Client: The target is a bacterial TfoX N-terminal domain-containing protein, and the sequence I have may be only one domain of it.
Target sequence: MPNIEAVWARIQEHESEEFHQIRGKAFHYGMFGGSIALSTTNQQIAKSDFEKALERVPLRNTVPVQDLRGPSYIYAILMDKRIRQNDW
The binder is an 81-residue minibinder.
Starting design: MSEAEERELRKLKRALAFFIGMVKRMLANGEMAEEEAAAIIEEYERYKDSRDLEILRELERKWRAIVAIYLPLRALRAALQ

Modelled complex:
């Protein structure tokens, strides 16, 4: 299981690429320090939110991360093959 | 141009398009002045098809810094919704 630093590097590598929420809605994100900003909302998601979510992967849906900021986006990013890379 | 440079070119263009999308939203939300947003958009239109990596790297750095200035205002707007 890779640590958050390794996963954050994958998230950085794929910034501005197209991702899809669980229901199919497309979005993009950009890296800004220790957070991402999203194309479809004014919300920002911190690296620490991703770190907490990593304790709960693999995610079956968004429910296990509903207590975090942007659960639909956290799910979409962490469960995408470019980020997940078969490690969870 | 090398394969690595082609990959960087594609990444830079995607990043610039993302930043322009954010600038257009900031303009629509009244967070960025019309004159500032228009200047940024005009510069994007001028260089969006460029293959000059140094120009695109500089734009990417500049736009990221500018967008970062407005992120606290966007967070405030999200909290008010």
């Amino acid at each position: 299981m890779p640590n958050i630093e390794a996963v954050w590097a994958r998230i950085q590598e794929h910034e501005s690429e197209e991702f899809h929420q669980i229901r199919g809605k497309a979005f993009h994100y950009g890296m800004f320090g220790g957070s991402i900003a999203l194309s479809t909302t004014n919300q920002q998601i911190a690296k620490s939110d991703f770190e907490k979510a990593l304790e709960r992967v693999p995610l079956r849906n968004t429910v296990p991360v509903q207590d975090l900021r942007g659960p639909s986006y956290i799910y979409a990013i962490l469960m995408d093959k470019r980020i997940r890379q078969n490690d969870w | 141009m090398s394969e690595a440079e082609e990959r960087e070119l594609r990444k830079l263009k995607r990043a610039l398009a993302f930043f322009i999308g954010m600038v257009k939203r900031m303009l629509a939300n009244g967070e960025m002045a019309e004159e500032e947003a228009a200047a940024i958009i005009e510069e994007y239109e001028r260089y969006k098809d460029s293959r000059d990596l140094e120009i695109l790297r500089e734009l990417e750095r500049k736009w990221r810094a500018i967008v970062a200035i407005y992120l606290p205002l966007r967070a405030l707007r999200a909290a008010l919704q």
Where on the target does it sit?

Consultant: On a face built from several pieces. A helix end and the loop after it supply the target's Gln12 to Ser16, rich in glutamate. Two strands supply Tyr29 to Phe32 and Ser35 to Leu38, mostly nonpolar. Loops add His28, Gly33, Ser39, Thr41, Asn42, Gln44 and Arg69. The binder meets this face with its helices 1 and 3. Everything I say about structure or binding is a model's prediction; no experiment has tested any of it.

Client: Then the starting design is our first reference. Round one combines two edits, Arg14 to Lys on helix 1 and Arg74 to Lys on helix 3. Arg14 forms a salt bridge with the target's Glu17, while Arg74 hydrogen-bonds to Asn42 and to the backbone of Thr41. Is binding to the target diminished in the double variant?

Consultant: Yes, it is predicted to be diminished, so the reference stands. Lys14 only packs against the target's Ser16, and Lys74 keeps Asn42 but not the Thr41 backbone. Charge is unchanged at both positions, so the lost polar contacts are the likelier cause, though the two edits can't be separated.

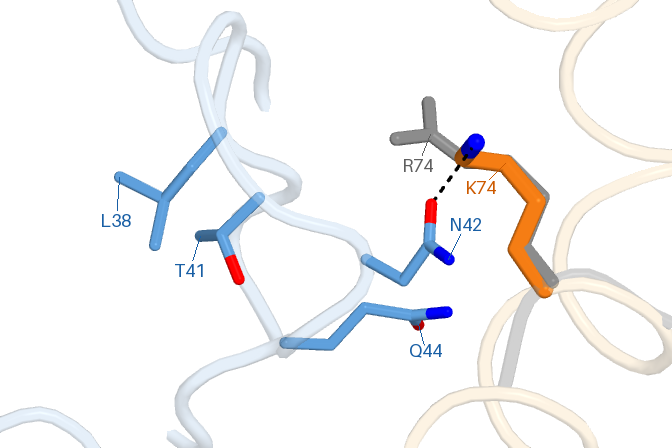
Arg74 to Lys in close-up, with the old side chain gray, the new one orange, and the target's Leu38, Thr41, Asn42 and Gln44 blue. These views use one predicted model apiece and draw its polar contacts as dashes; the text goes by what most predictions agree on, which may be fewer bonds.

Client: Round two is Ala15 to Ile, on helix 1. The alanine has only slight contact with the target's Ser16. Is the edit favourable or unfavourable for binding?

Consultant: Favourable, by the prediction, and Ile15 joins the reference. It now packs against the target's Glu15. The gain comes even though the binder's Lys11 loses its salt bridge with Glu13 and Arg25 its packing on Thr41. The larger side chain probably helps by covering more of the target.

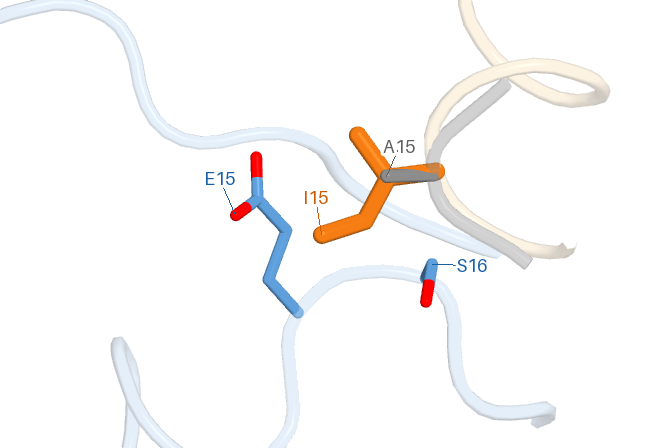
Ala15 to Ile, drawn with the target's Glu15 and Ser16.

Client: Round three changes that position again, Ile15 to Arg, together with Ala75 to His on helix 3. Ile15 packs on the target's Glu15, and Ala75 sits at the margin near Asn42 and Gln44. Should I expect the pair to leave binding intact, or change it?

Consultant: Change it, much for the worse, according to the model. The reference keeps Ile15 and Ala75. Arg15 still packs on Glu15, but no salt bridge appears despite the opposite charges, and His75 remains marginal. Elsewhere, Leu71 loses its packing on Gln44 and Ala78 its packing on Asn42. These changes don't fully explain so large a drop, or say which edit causes it.

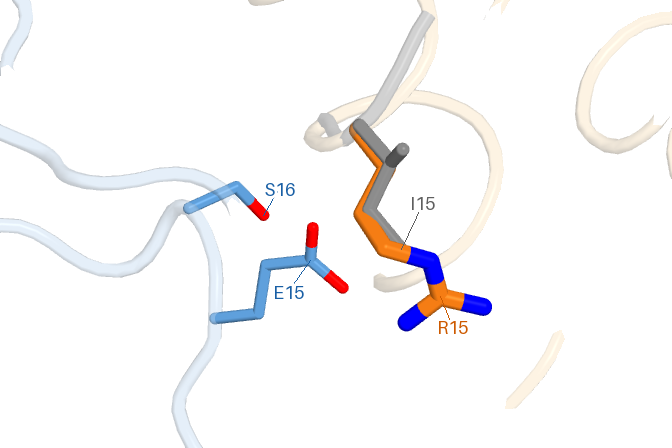
Ile15 to Arg, drawn with the target's Glu15 and Ser16.

Client: Round four has three edits: Phe18 to Leu, Arg25 to Phe and Ala78 to Tyr. Phe18 packs on the target's His28, Tyr29, Gly30, Phe32 and Ser39; Arg25 hydrogen-bonds to Asn42; Ala78 packs on Asn42. Tell me whether they affect how the binder binds.

Consultant: They don't appear to; the predicted result is about level, and the reference is unchanged. Leu18 touches only Ser16, and Tyr78 has no steady contact. Phe25, however, packs on Thr40, Thr41 and Asn42, and the binder's Leu71 gains Ala37. Losses and gains may be offsetting each other, so this round doesn't show that any one edit is harmless.

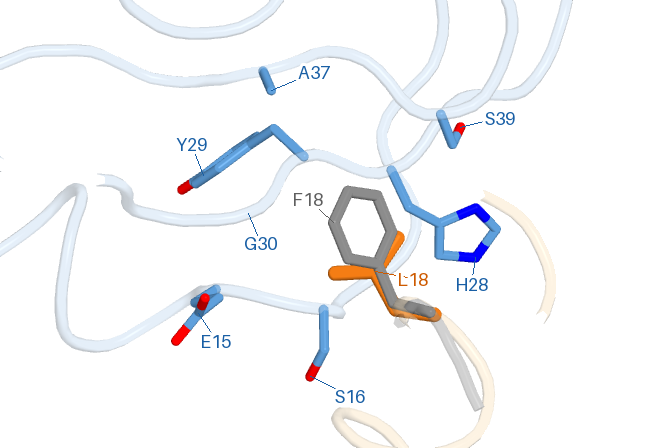
Phe18 to Leu, drawn with the target's Glu15, Ser16, His28, Tyr29, Gly30, Ala37 and Ser39.

Client: Round five is Met22 to Gln, on helix 1. The methionine packs on the target's Phe32 and Ala37. Is binding diminished in this variant?

Consultant: No, the prediction has it enhanced, and Gln22 enters the reference. Its side chain hydrogen-bonds to the backbone of Leu38, which methionine's cannot do; that is a plausible reason for the gain. The binder's Phe18 also adds packing on Ala37 and Leu38, although Arg14 loses its salt bridge with Glu17.

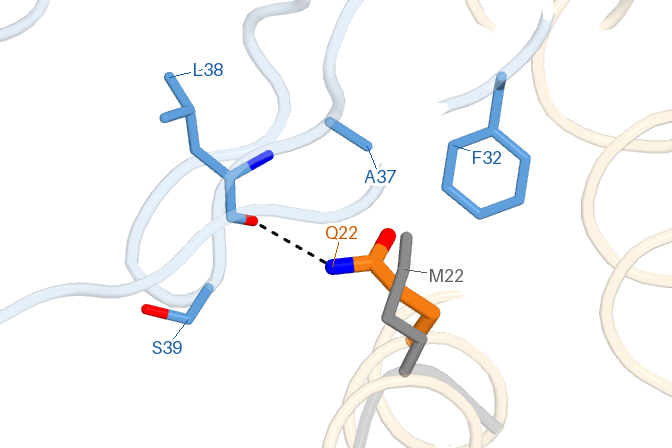
Met22 to Gln, drawn with the target's Phe32, Ala37, Leu38 and Ser39.

Client: Round six is Arg64 to Lys, on helix 3. Arg64 has a salt bridge with the target's Glu15, a hydrogen bond to the Met31 backbone and packing on Phe32. Favourable or unfavourable?

Consultant: Strongly unfavourable, as modelled, so Arg64 stays in the reference. Lys64 keeps the salt bridge but loses both the Met31 hydrogen bond and the Phe32 packing. The positive charge alone seems not to be enough here.

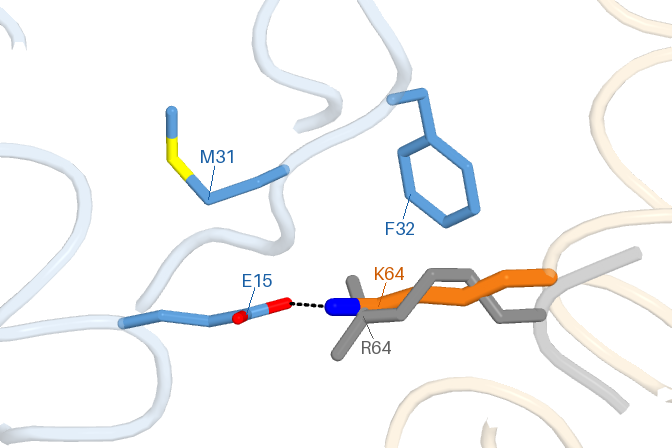
Arg64 to Lys, drawn with the target's Glu15, Met31 and Phe32.

Client: Round seven makes the same Arg64 to Lys edit, now alongside Phe19 to Ala on helix 1. Phe19 packs on the target's Phe32, which Arg64 also touches. Should I expect this pair to leave binding intact, or change it?

Consultant: Change it, for the better, the model predicts. Ala19 and Lys64 both go into the reference. Lys64 holds its salt bridge with Glu15 and this time packs on Phe32 too, where Ala19 also keeps contact. Perhaps the smaller residue at 19 makes the lysine easier to accommodate. Phe19 to Ala hasn't been tried alone, so the benefit belongs to the pair.

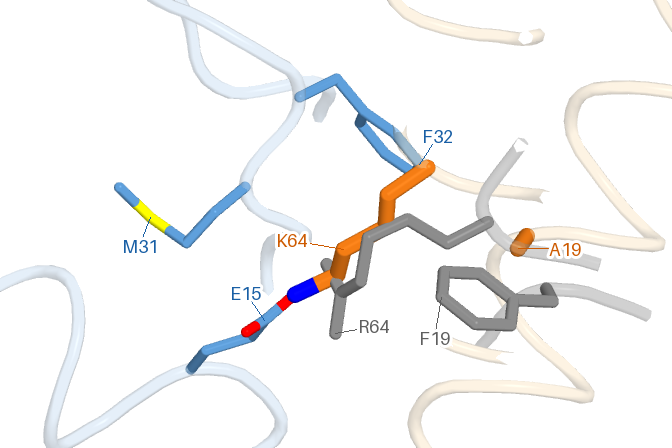
Arg64 to Lys with Phe19 to Ala, drawn with the target's Glu15, Met31 and Phe32.

Client: Round eight pairs Arg14 to Glu with Phe18 to Leu. Arg14 hydrogen-bonds to the target's Ser16, and Phe18 now reaches His28, Tyr29, Gly30, Phe32, Ala37, Leu38 and Ser39. Tell me whether this affects binding.

Consultant: It seems to: predicted binding weakens greatly, and the reference stays put. The model can't place this variant reliably, so there are no new contacts to interpret. A negative charge at 14, close to the target's glutamates, is a reasonable suspect, but the loss of Phe18 could contribute as well.

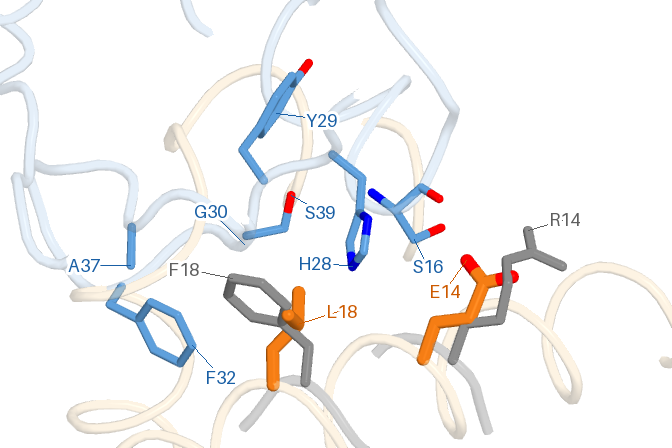
Phe18 to Leu and Arg14 to Glu, laid onto the earlier design's pose, with the target's Ser16, His28, Tyr29, Gly30, Phe32, Ala37 and Ser39.

Client: Round nine edits helix 3 three times: Leu71 to Met, Arg74 to Gln and Ala78 to Val. Leu71 packs on the target's Phe32 and makes a backbone hydrogen bond to Gln44. Arg74 hydrogen-bonds to the backbone of Asn42, and Ala78 has no steady contact. Is binding diminished?

Consultant: No, it is predicted to improve, and all three edits are carried forward. Met71 keeps Leu71's contacts and adds packing on Gln44, Gln74 hydrogen-bonds to Gln44, and Val78 packs on Asn42. These new contacts probably outweigh the binder's Arg25 losing its hydrogen bonds to the Leu38 and Ser39 backbone. How much each edit contributes is unknown.

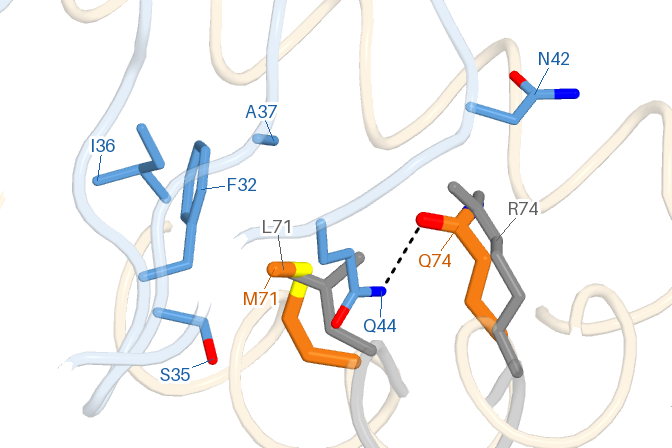
Leu71 to Met and Arg74 to Gln, drawn with the target's Phe32, Ser35, Ile36, Ala37, Asn42 and Gln44.

Client: Round ten is Phe18 to Tyr, by itself. Phe18 still packs on the same seven target residues, from His28 to Ser39. Is the edit favourable or unfavourable?

Consultant: Very unfavourable, on the model's reckoning, and the reference keeps Phe18. The variant gets no dependable pose, so its contacts can't be read. Tyrosine keeps the aromatic ring and adds a polar hydroxyl, so that hydroxyl may be what this largely nonpolar spot tolerates poorly.

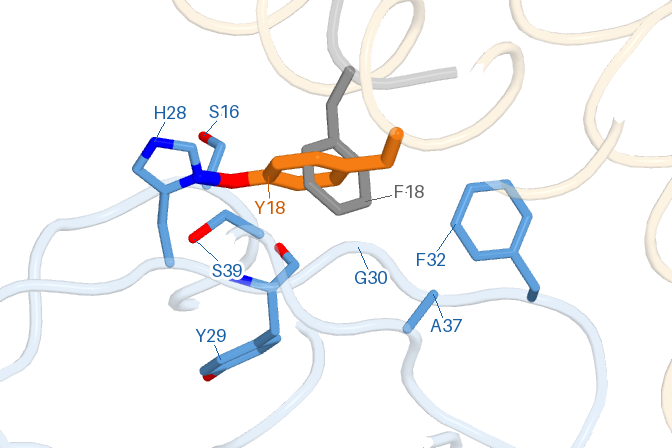
Phe18 to Tyr, drawn with the target's Ser16, His28, Tyr29, Gly30, Phe32, Ala37 and Ser39.

Client: Round eleven is Gln22 to Arg. In the current reference Gln22 packs on the target's Phe32 and Ala37. Should I expect binding to stay intact, or change?

Consultant: Change, for the worse, in the prediction, so Gln22 remains. Arg22 packs on the same two residues, so the contacts don't explain the loss. The added positive charge beside nonpolar neighbours may carry a cost.

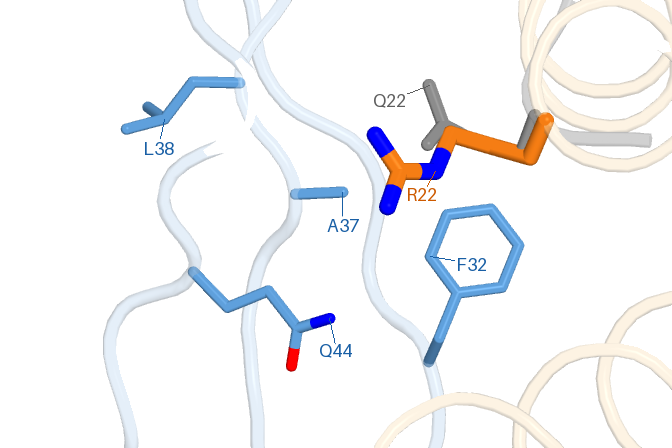
Gln22 to Arg, drawn with the target's Phe32, Ala37, Leu38 and Gln44.

Client: Round twelve is Ala19 to Trp. The alanine packs on the target's Phe32. Tell me whether the edit affects binding.

Consultant: It seems to: binding is predicted to weaken, and the reference keeps Ala19. Trp19 packs on Phe32 and adds Gly30, but the binder's Phe18 loses Phe32, and Gln22 loses its packing on both Phe32 and Ala37. The bulky ring probably gains its contacts at its neighbours' expense.

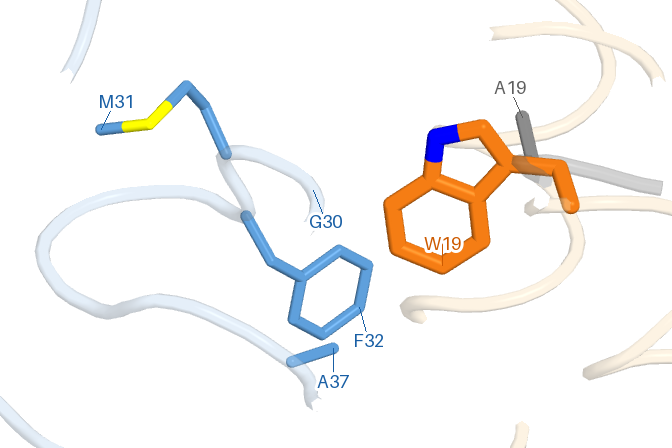
Ala19 to Trp, drawn with the target's Gly30, Met31, Phe32 and Ala37.

Client: Round thirteen combines Arg25 to Gln, Ala68 to Trp and Ala75 to Thr. Arg25 hydrogen-bonds to the target's Asn42 and the Thr41 backbone. Ala68 lies lightly against Phe32 and Gly33, and Ala75 is just within reach of Gln44 and Arg69. Is binding diminished?

Consultant: Yes, severely, the model predicts, and none of the three is adopted. No trustworthy pose emerges, so the contacts offer no explanation. Losing arginine's charge at 25 and adding bulk at 68 are both possible causes, and this round can't choose between them.

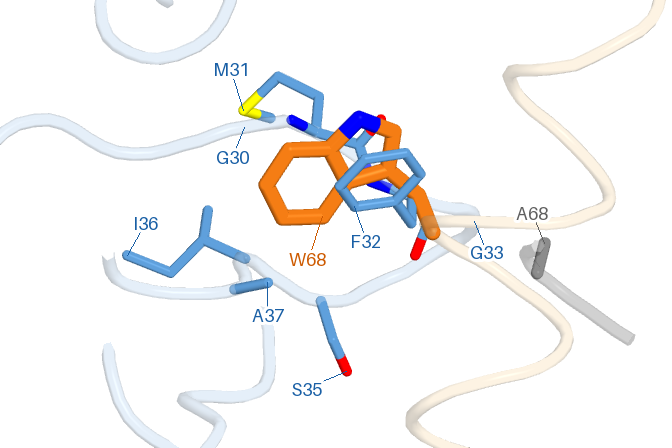
Ala68 to Trp, laid onto the earlier design's pose, with the target's Gly30, Met31, Phe32, Gly33, Ser35, Ile36 and Ala37.

Client: Round fourteen joins Phe18 to Tyr with Val78 to His. Phe18 has its usual seven target neighbours, and Val78 packs on Asn42. Favourable or unfavourable?

Consultant: Highly unfavourable, in the model's view; the reference is unchanged. Again the pose is unreliable. Tyr18 gives a similar result alone, so it could account for this one, which leaves His78 unjudged.

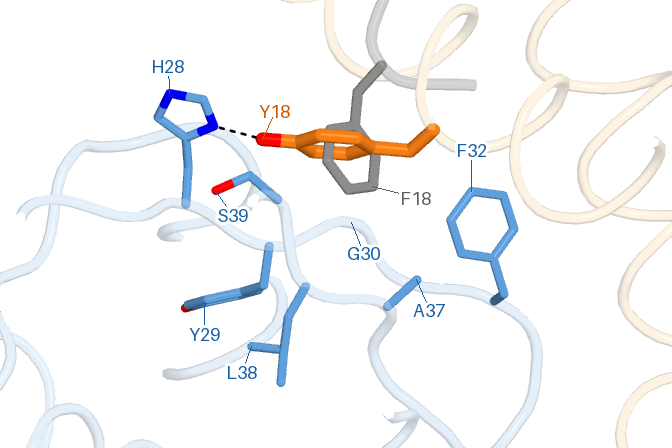
Phe18 to Tyr, drawn with the target's His28, Tyr29, Gly30, Phe32, Ala37, Leu38 and Ser39.

Client: Round fifteen makes three modest edits: Lys11 to Arg, Ala19 to Ser and Val78 to Ile. Lys11 hydrogen-bonds to the target's Glu13 backbone, Ala19 packs on Phe32, and Val78 packs on Asn42. Should I expect binding to stay intact, or change?

Consultant: Stay about intact, by the prediction, so the reference isn't replaced. Arg11 hydrogen-bonds to the Gln12 backbone instead, while Ser19 and Ile78 keep the old contacts. Each new residue resembles the one it replaces in charge or size, which fits a level result.

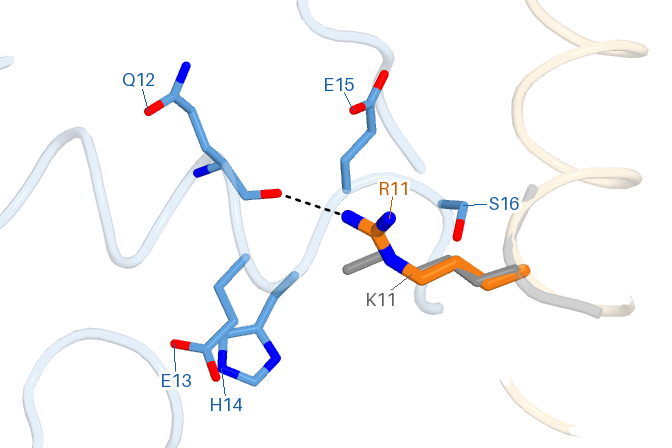
Lys11 to Arg, drawn with the target's Gln12, Glu13, His14, Glu15 and Ser16.

Client: Round sixteen is Phe18 to Thr, alone, at the position with those seven target neighbours. Tell me whether it affects binding.

Consultant: It seems to: predicted binding falls sharply, and Phe18 stays. Thr18 packs only on Phe32 and Ala37. The binder's Arg14 gains packing on Ser16, but that evidently doesn't compensate. A small side chain without an aromatic ring probably can't cover what phenylalanine covers.

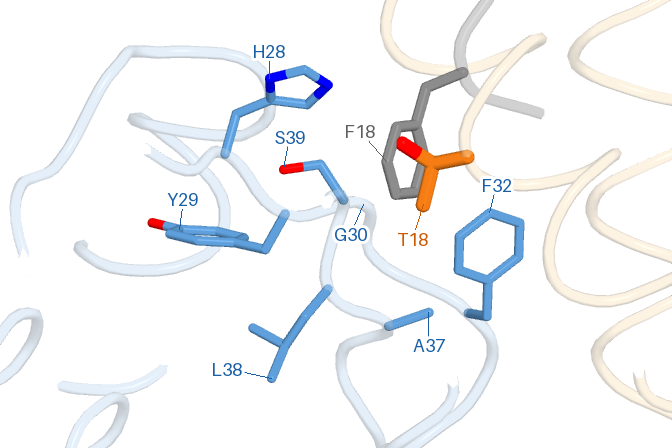
Phe18 to Thr, drawn with the target's His28, Tyr29, Gly30, Phe32, Ala37, Leu38 and Ser39.

Client: Which design is best overall, then?

Consultant: The reference as it stands since round nine. It carries Ile15, Ala19, Gln22, Lys64, Met71, Gln74 and Val78, and is predicted to bind far better than the starting design.
Final design: MSEAEERELRKLKRILAFAIGQVKRMLANGEMAEEEAAAIIEEYERYKDSRDLEILRELERKWKAIVAIYMPLQALRVALQ

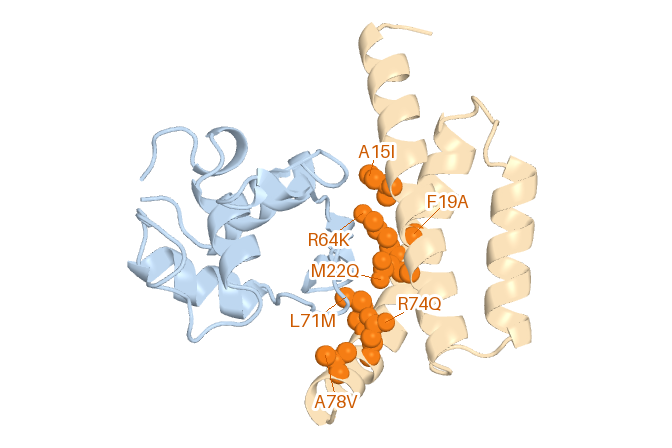
The whole final complex, with the target pale blue, the binder pale orange, and the side chains that differ from the start shown as orange spheres.

Client: What does this target want from a binder?

Consultant: Above all, the predictions favor phenylalanine at 18, against the target's strands and His28. Tyrosine and threonine each fail there alone; leucine appears only in combinations, one level and one much worse, so it remains unsettled. Beside it, they favor a polar, uncharged glutamine at 22 over methionine or arginine.

Near the target's Glu15, they favor isoleucine at 15 over alanine, and lysine at 64 when 19 is small. That lysine does badly beside Phe19, and tryptophan at 19 also costs binding. Negative charge near these glutamates looks risky, though it is tested only at 14 and only alongside another edit.

Toward Asn42 and Gln44, they favor methionine at 71, glutamine at 74 and valine at 78 as a set, with no ranking among them. Arg25 contacts Thr41 and Asn42, but its replacements come only in mixed rounds, so its importance is likely rather than shown.